Substitutions in an 87-residue minibinder against an SRPBCC domain-containing protein from Xylaria

The target is an SRPBCC domain-containing protein from Xylaria.

Target sequence: MVSASATIEIARSPAQVRHVFIDFARFHEWCQGPVKAVQTLAPEGRIDIGDKVKVAFGGGISVTAEITENSPAEFRWRASLPGLLKAEHSFQFEESKVTPGSTTFVNSESFTGFLSLLSSGSHDGSSPGFEKFNQSLKQRAERLEES

Starting binder sequence: SKLEEIREKLYPLFDKLVEIAKKRGEIPQDVKPPKEVTPYFILRLPDGVKESLLKRFKDNPEGKKIIEEMFKLKKEWLKEEEKEEKQ

Folding the sequences together gives this model.
């Protein structure tokens, strides 16, 4: 399995950070990094496990992904090249062990499949794009009033 | 756009690599990478994958050349993406 991840501390509760993240209609207001937009495809903007989202990137690229987790602690989707690769992208909203009341936000993506590319042990590479995304989420969440 | 040009170059390279893998019996014959989404996966692969692919294709000069070009284009994409974000 090959993976990339980036972690950041956000001075807001996990519920508050998650609320900002899942408000996909407002992504364009703050989101930086590789993901440019997330569009819900289910009726009424439903985001249950099994529902689909369209994830847009630069250069005219988008993928349809399936939601595989949606809990207070984790939102996750999966995209695939059938017969070749699967990518699972996970966003975790964990209570900070460093600063009580804050969030440790983990942005990670793992790949499985094709040519045993993943026969080596897991590799946690630096992810500048994930770091950019995390910083923009932090800035957005910390600028909103607590309620 | 420059990003679209890079995207269009990436698909044929990956498709050729898959065809080589099919000839080696490593991928089922009926697999075809979807044109629209394949560049996304290439661009998202961690950098360490390049070395793993080169090792796997060490005895196939065409495959190694394809891998080198794919990751060169990935670098160009990242550079161009950063440039467009500053505009």

Everything said here about structure and binding comes from computed models, and none of it has been measured in a laboratory.

1. The current lead is the starting design, and the first variant carries S52E. Ser52 sits on the binder's third helix, where it only brushes the target's Leu117 and Ser120. The variant ranks about level with the current lead, so serine stays. In the model, Glu52 reaches the target's His123, with both a hydrogen bond and side-chain contact, while the binder's Glu4 loses its contact with the target's Gly59. A polar partner for histidine is reasonable chemistry, but here it seems to add little.

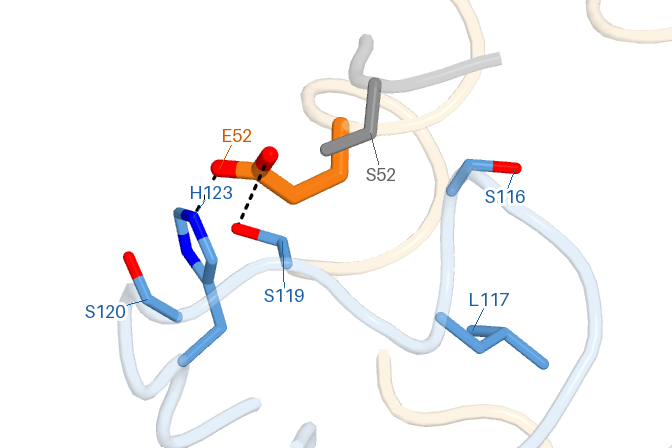
S52E on the binder, with the old side chain in gray, the new one in orange, and target residues including Leu117, Ser120 and His123 in blue. The close-ups each come from a single predicted structure, whose polar contacts are dashed; a bond that most other predictions lack is treated as absent in the text.

2. The next variant is Y40R, on helix 2. Tyr40 lies against the target's Phe57 and Val63 and hydrogen-bonds to the target's Glu109. Y40R ranks lower than the current lead and is not kept. Arg40 still touches Phe57 and picks up the target's Ile61, but the contacts with Val63 and Glu109 are gone. The binder's Trp77 also loses the target's Gly59 and Ile61, although the binder's Arg56 gains Leu117. A likely reason is that an aromatic ring suits this largely nonpolar patch better than a charged, flexible chain does.

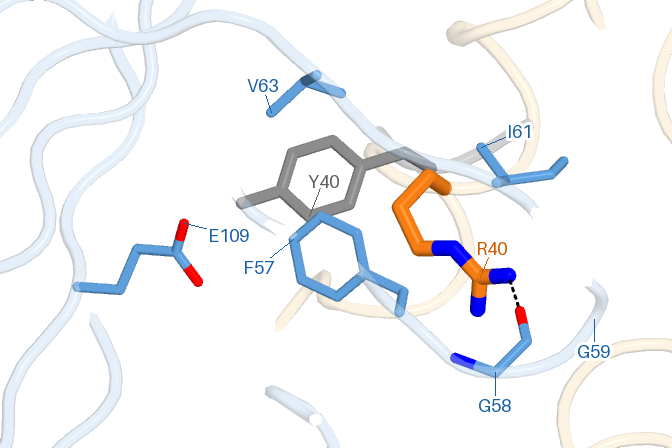
Y40R on the binder, shown with the target's Phe57, Ile61, Val63 and Glu109.

3. This variant carries E4N. Glu4 is near the start of helix 1, and its side chain rests on the target's Gly59. Predicted affinity is essentially unchanged, and the current lead keeps its glutamate. Asn4 is shorter and makes only marginal contact with Gly59. Glycine has no side chain to engage, so there may be little here to lose.

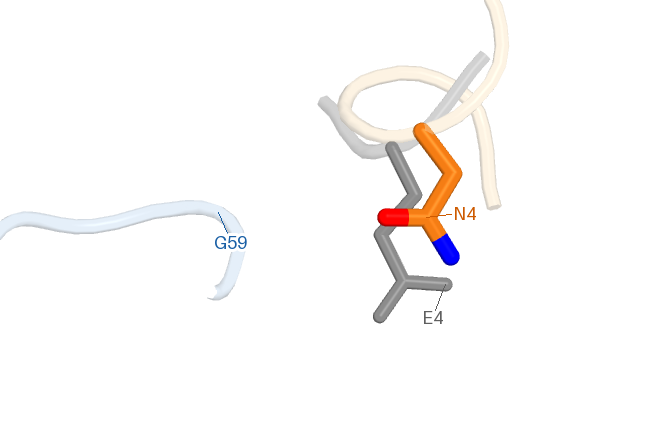
E4N on the binder, shown with the target's Gly59.

4. The same position is tried with E4D, which keeps the negative charge but shortens the side chain that rests on Gly59. Again the variant ranks about the same as the current lead, which is left as it was. Asp4 just grazes Gly59, and elsewhere Tyr40 loses its hydrogen bond to the target's Glu109. Since the ranking hardly moves, neither the Gly59 contact nor that hydrogen bond looks decisive in the prediction.

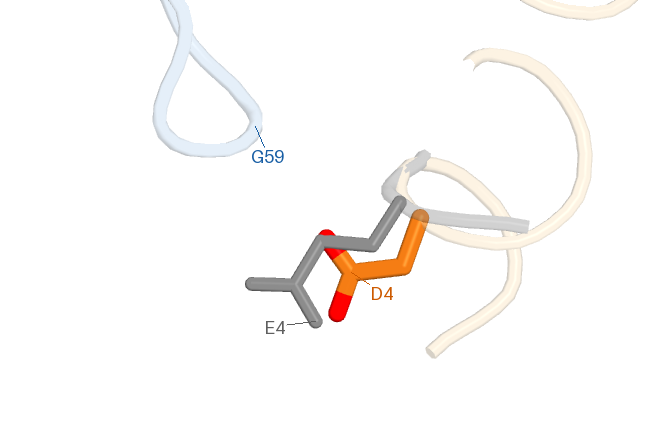
E4D on the binder, shown with the target's Gly59.

5. Next comes R44V, on helix 2. Arg44 forms a salt bridge with the target's Glu109 and lies against the target's Phe130. The variant is predicted to bind about as well as the current lead, and arginine stays. Val44 gives up both of those contacts and settles against the target's Phe111 instead. One nonpolar contact may be making up for the lost charge pairing.

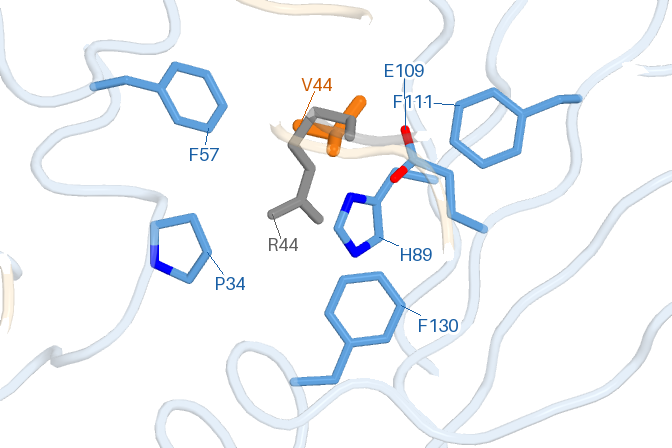
R44V on the binder, shown with the target's Glu109, Phe111 and Phe130.

6. R44E goes further at the same position, replacing the positive charge that pairs with Glu109 by a negative one. Even so, there is no clear change in rank, and the current lead carries on with Arg44. Glu44 now sits close to a like charge on Glu109, which should be unfavorable, but it also touches Phe111, as valine does. Nearby, the binder's Phe14 gains the target's Leu84. The contact with Phe111 may offset part of the cost, and the salt bridge does not appear essential.

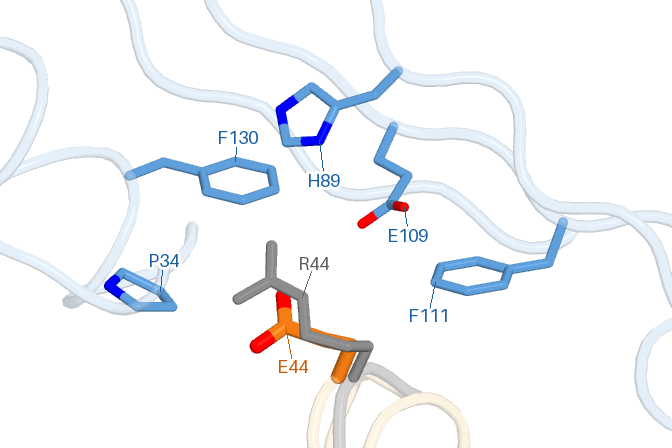
R44E on the binder, shown with the target's Glu109, Phe111 and Phe130.

7. E4Y returns to helix 1 and puts a large aromatic side chain where Glu4 rests on Gly59. The variant ranks on a par with the current lead and is not adopted. Tyr4 makes only slight contact with Gly59, and the binder's Glu81 gains contact with the target's Lys36. An aromatic ring needs a surface to cover, and the model shows it finding very little here.

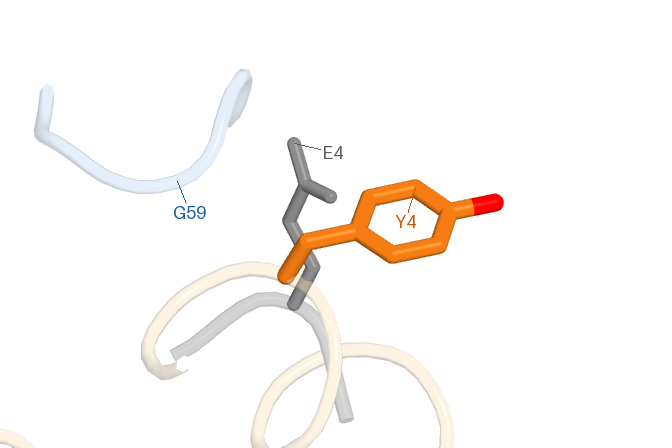
E4Y on the binder, shown with the target's Gly59.

8. The substitution F41R falls in the middle of helix 2. Phe41 is surrounded by the target's Ala79, Ser80, Leu81, Leu85 and Ala87, more target residues than any other binder side chain touches. The variant ranks far lower than the current lead, and phenylalanine stays. The model cannot place the complex with confidence, so there are no contacts to interpret for Arg41. The probable reason is simple: burying a positive charge among mostly nonpolar residues is costly, and the contacts made by the ring are lost.

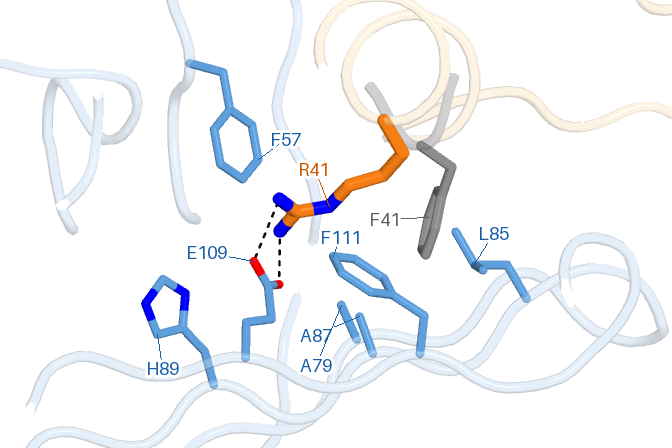
F41R on the binder, shown with target residues including Ala79, Leu85, Ala87 and Phe111.

9. S52V puts a nonpolar side chain on helix 3, where Ser52 has only light contact with Leu117 and Ser120. Predicted affinity is about the same, and the current lead does not change. Val52 lies against the target's His123, while the binder's Val49 gains Leu118 and Arg56 gains Leu117. Glutamate also reaches His123 from this position without moving the ranking, so contact with that histidine seems to be worth little in these predictions.

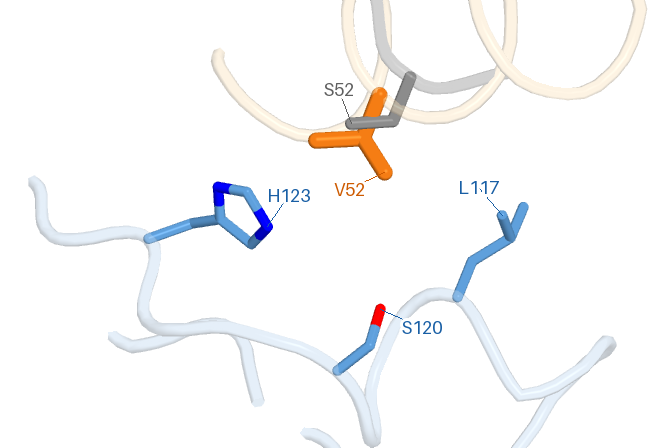
S52V on the binder, shown with the target's Leu117, Ser120 and His123.

10. V37M lengthens a nonpolar side chain at the start of helix 2, where Val37 touches the target's Val63. The variant holds level with the current lead, and valine is retained. Met37 keeps the Val63 contact, and Phe14 gains Leu84. The extra length is tolerated, but it brings no new target residue within reach of position 37 itself.

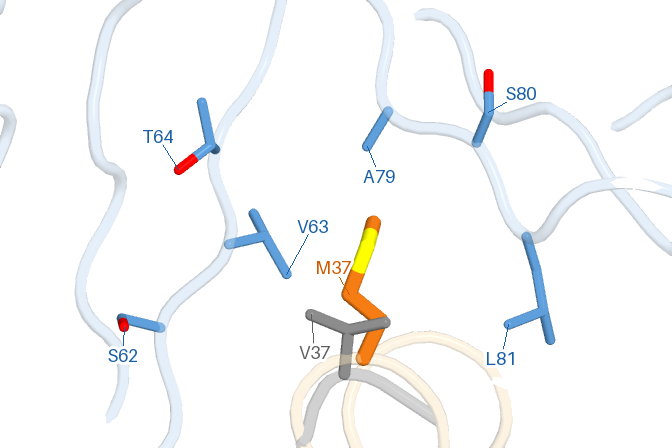
V37M on the binder, shown with target residues including Ser62, Val63 and Leu81.

11. E4K reverses the charge of the side chain that rests on Gly59. Its rank is again close to that of the current lead, which keeps Glu4. Lys4 has no lasting contact with the target. Asparagine, aspartate, tyrosine and lysine all give much the same result here, which suggests that this edge of the interface is not demanding about charge or size.

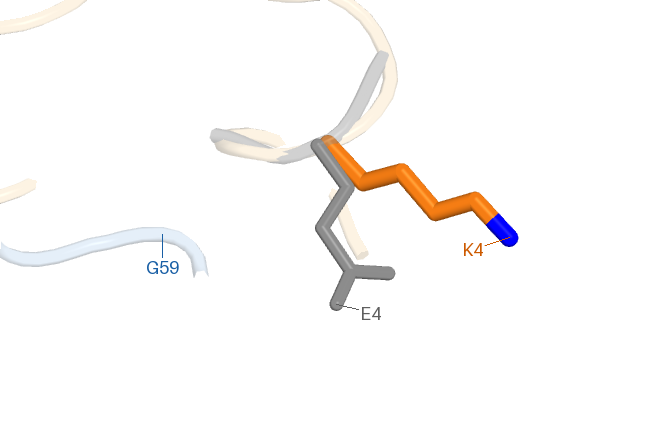
E4K on the binder, shown with the target's Gly59.

12. P39F replaces a compact residue on helix 2 with a bulky aromatic one. Pro39 touches the target's Ile61. The variant is predicted to weaken binding, and proline stays in the current lead. Phe39 still meets Ile61, and three neighbors gain contacts: Phe14 with Leu84, Val37 with Leu81, and Phe41 with the target's Lys86. On contacts alone this should look no worse, so the listed interactions do not explain the drop.

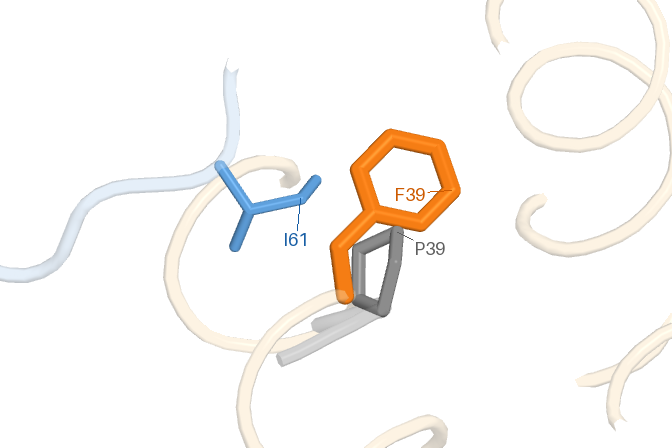
P39F on the binder, shown with the target's Ile61.

13. E85S is on helix 4, near the end of the binder. Glu85 forms salt bridges with two target lysines, Lys36 and Lys132. Removing the charge leaves the variant ranking about where the current lead does, and glutamate is kept. Ser85 makes only faint contact with Lys132, while Val49 gains Leu118 and Ser52 gains a hydrogen bond to His123. Salt bridges at an exposed edge often contribute modestly because water competes for the charges, which may be the case here.

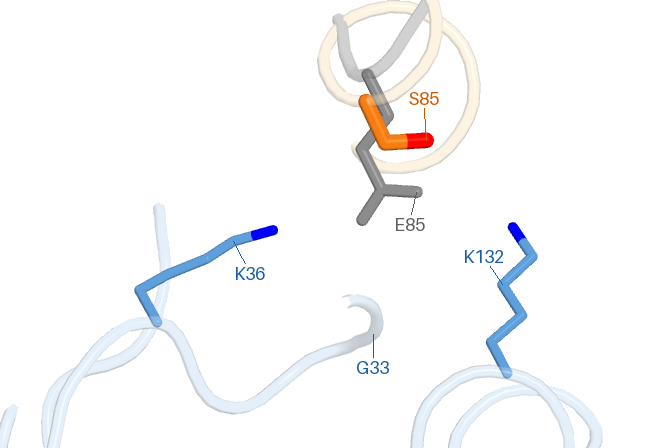
E85S on the binder, shown with the target's Gly33, Lys36 and Lys132.

14. R56Y, on helix 3, exchanges a charged chain for an aromatic one. Arg56 has only slight contact with the target's Ser116. The variant ranks higher than the current lead, so it becomes the new lead and Tyr56 is carried forward. Tyr56 lies against the target's Leu118. An aromatic ring probably suits this leucine-bearing loop better than arginine does.

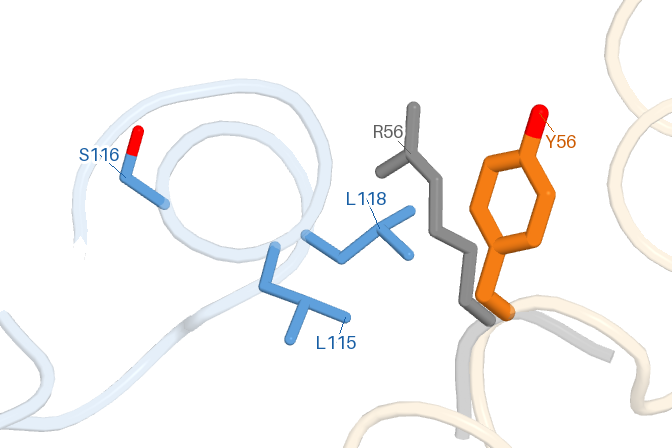
R56Y on the binder, shown with the target's Leu115, Ser116 and Leu118.

15. V37A is made on the lead that carries Tyr56, and it trims the side chain that touches Val63. It is predicted to strengthen binding by a large margin, so V37A joins R56Y in the current lead. Ala37 itself has only marginal contact with the target's Ser62, Val63 and Leu81. The gains are next door: Tyr40 reaches the target's Val55, Phe41 reaches Phe111, and the binder's Leu43 reaches Phe57. Tyr40's hydrogen bond to Glu109 and Trp77's contact with Gly59 are lost. The smaller side chain may let helix 2 settle more closely, whereas the longer methionine gives no such benefit.

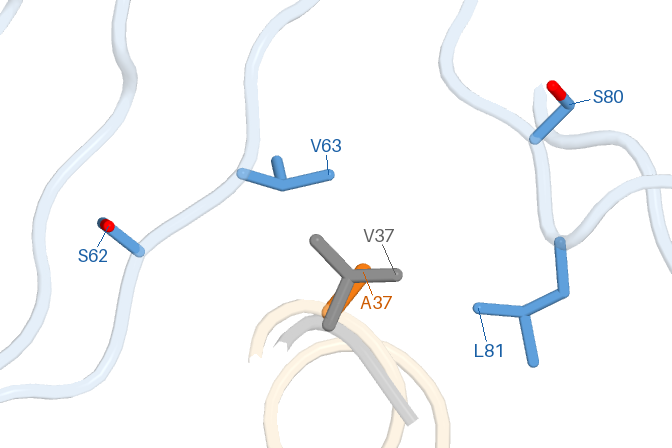
V37A on the binder, shown with the target's Ser62, Val63, Ser80 and Leu81.

16. E26D, in the loop after helix 1, shortens an acidic side chain by one carbon. Glu26 has no steady contact with the target. The variant ranks lower, and the current lead keeps Glu26. Asp26 makes no steady contact either, but contacts disappear elsewhere: Tyr40 with Val55, Glu81 with Lys36, and Glu85 with the target's Gln32. Nothing at position 26 explains these distant losses.

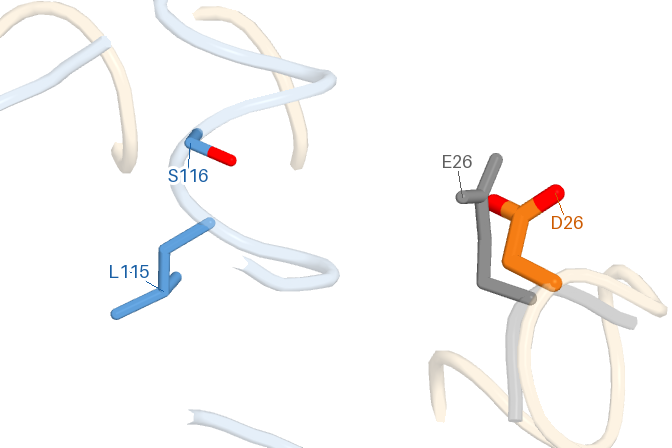
E26D on the binder, shown with the target's Leu115 and Ser116.

The best design overall is therefore the starting binder with R56Y and V37A, and it ranks far higher than the start.

Final binder sequence: SKLEEIREKLYPLFDKLVEIAKKRGEIPQDVKPPKEATPYFILRLPDGVKESLLKYFKDNPEGKKIIEEMFKLKKEWLKEEEKEEKQ

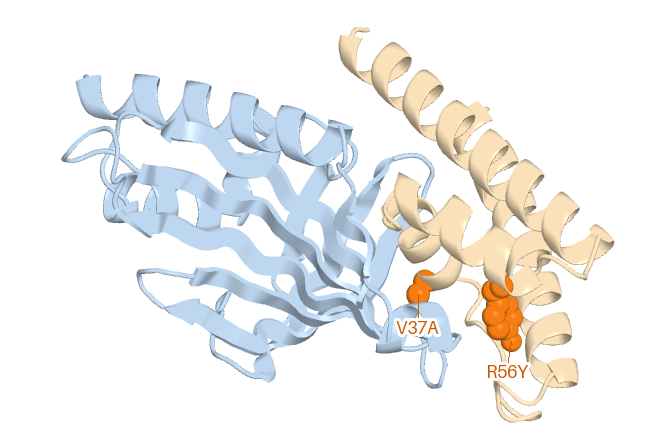
The whole final complex, with the target in pale blue, the binder in pale orange, and the side chains that differ from the start as orange spheres.

What the predictions favor for this target is, above all, a nonpolar, aromatic face on helix 2. Phe41 carries the clearest share, set among Ala79, Leu81, Leu85, Ala87 and Phe111, and a charged residue there should be avoided. Tyr40 covers Val55, Phe57, Ile61 and Val63, where arginine is a poorer fit. The final model has no Tyr40 hydrogen bond to Glu109, so the ring's nonpolar contacts probably matter more. Position 37 favors a small side chain: alanine does far better than valine, while methionine only matches valine. Proline is preferred to phenylalanine at position 39, though the contacts do not say why.

On helix 3, position 56 favors tyrosine over arginine, and in the final model the ring meets Leu115 and Leu117. Position 52 accepts serine, glutamate or valine with little predicted effect.

The charged rim is more forgiving. Acidic residues on helix 4 suit the target's Lys36 and Lys132, but losing Glu85 alone changes little. Arg44 pairs sensibly with Glu109, yet valine and even glutamate rank about the same. Position 4, beside Gly59, tolerates every residue tried. These tolerant positions were tested before R56Y and V37A were in place, so they might behave differently in the final design. Glu26 is best left alone, for reasons the model does not show.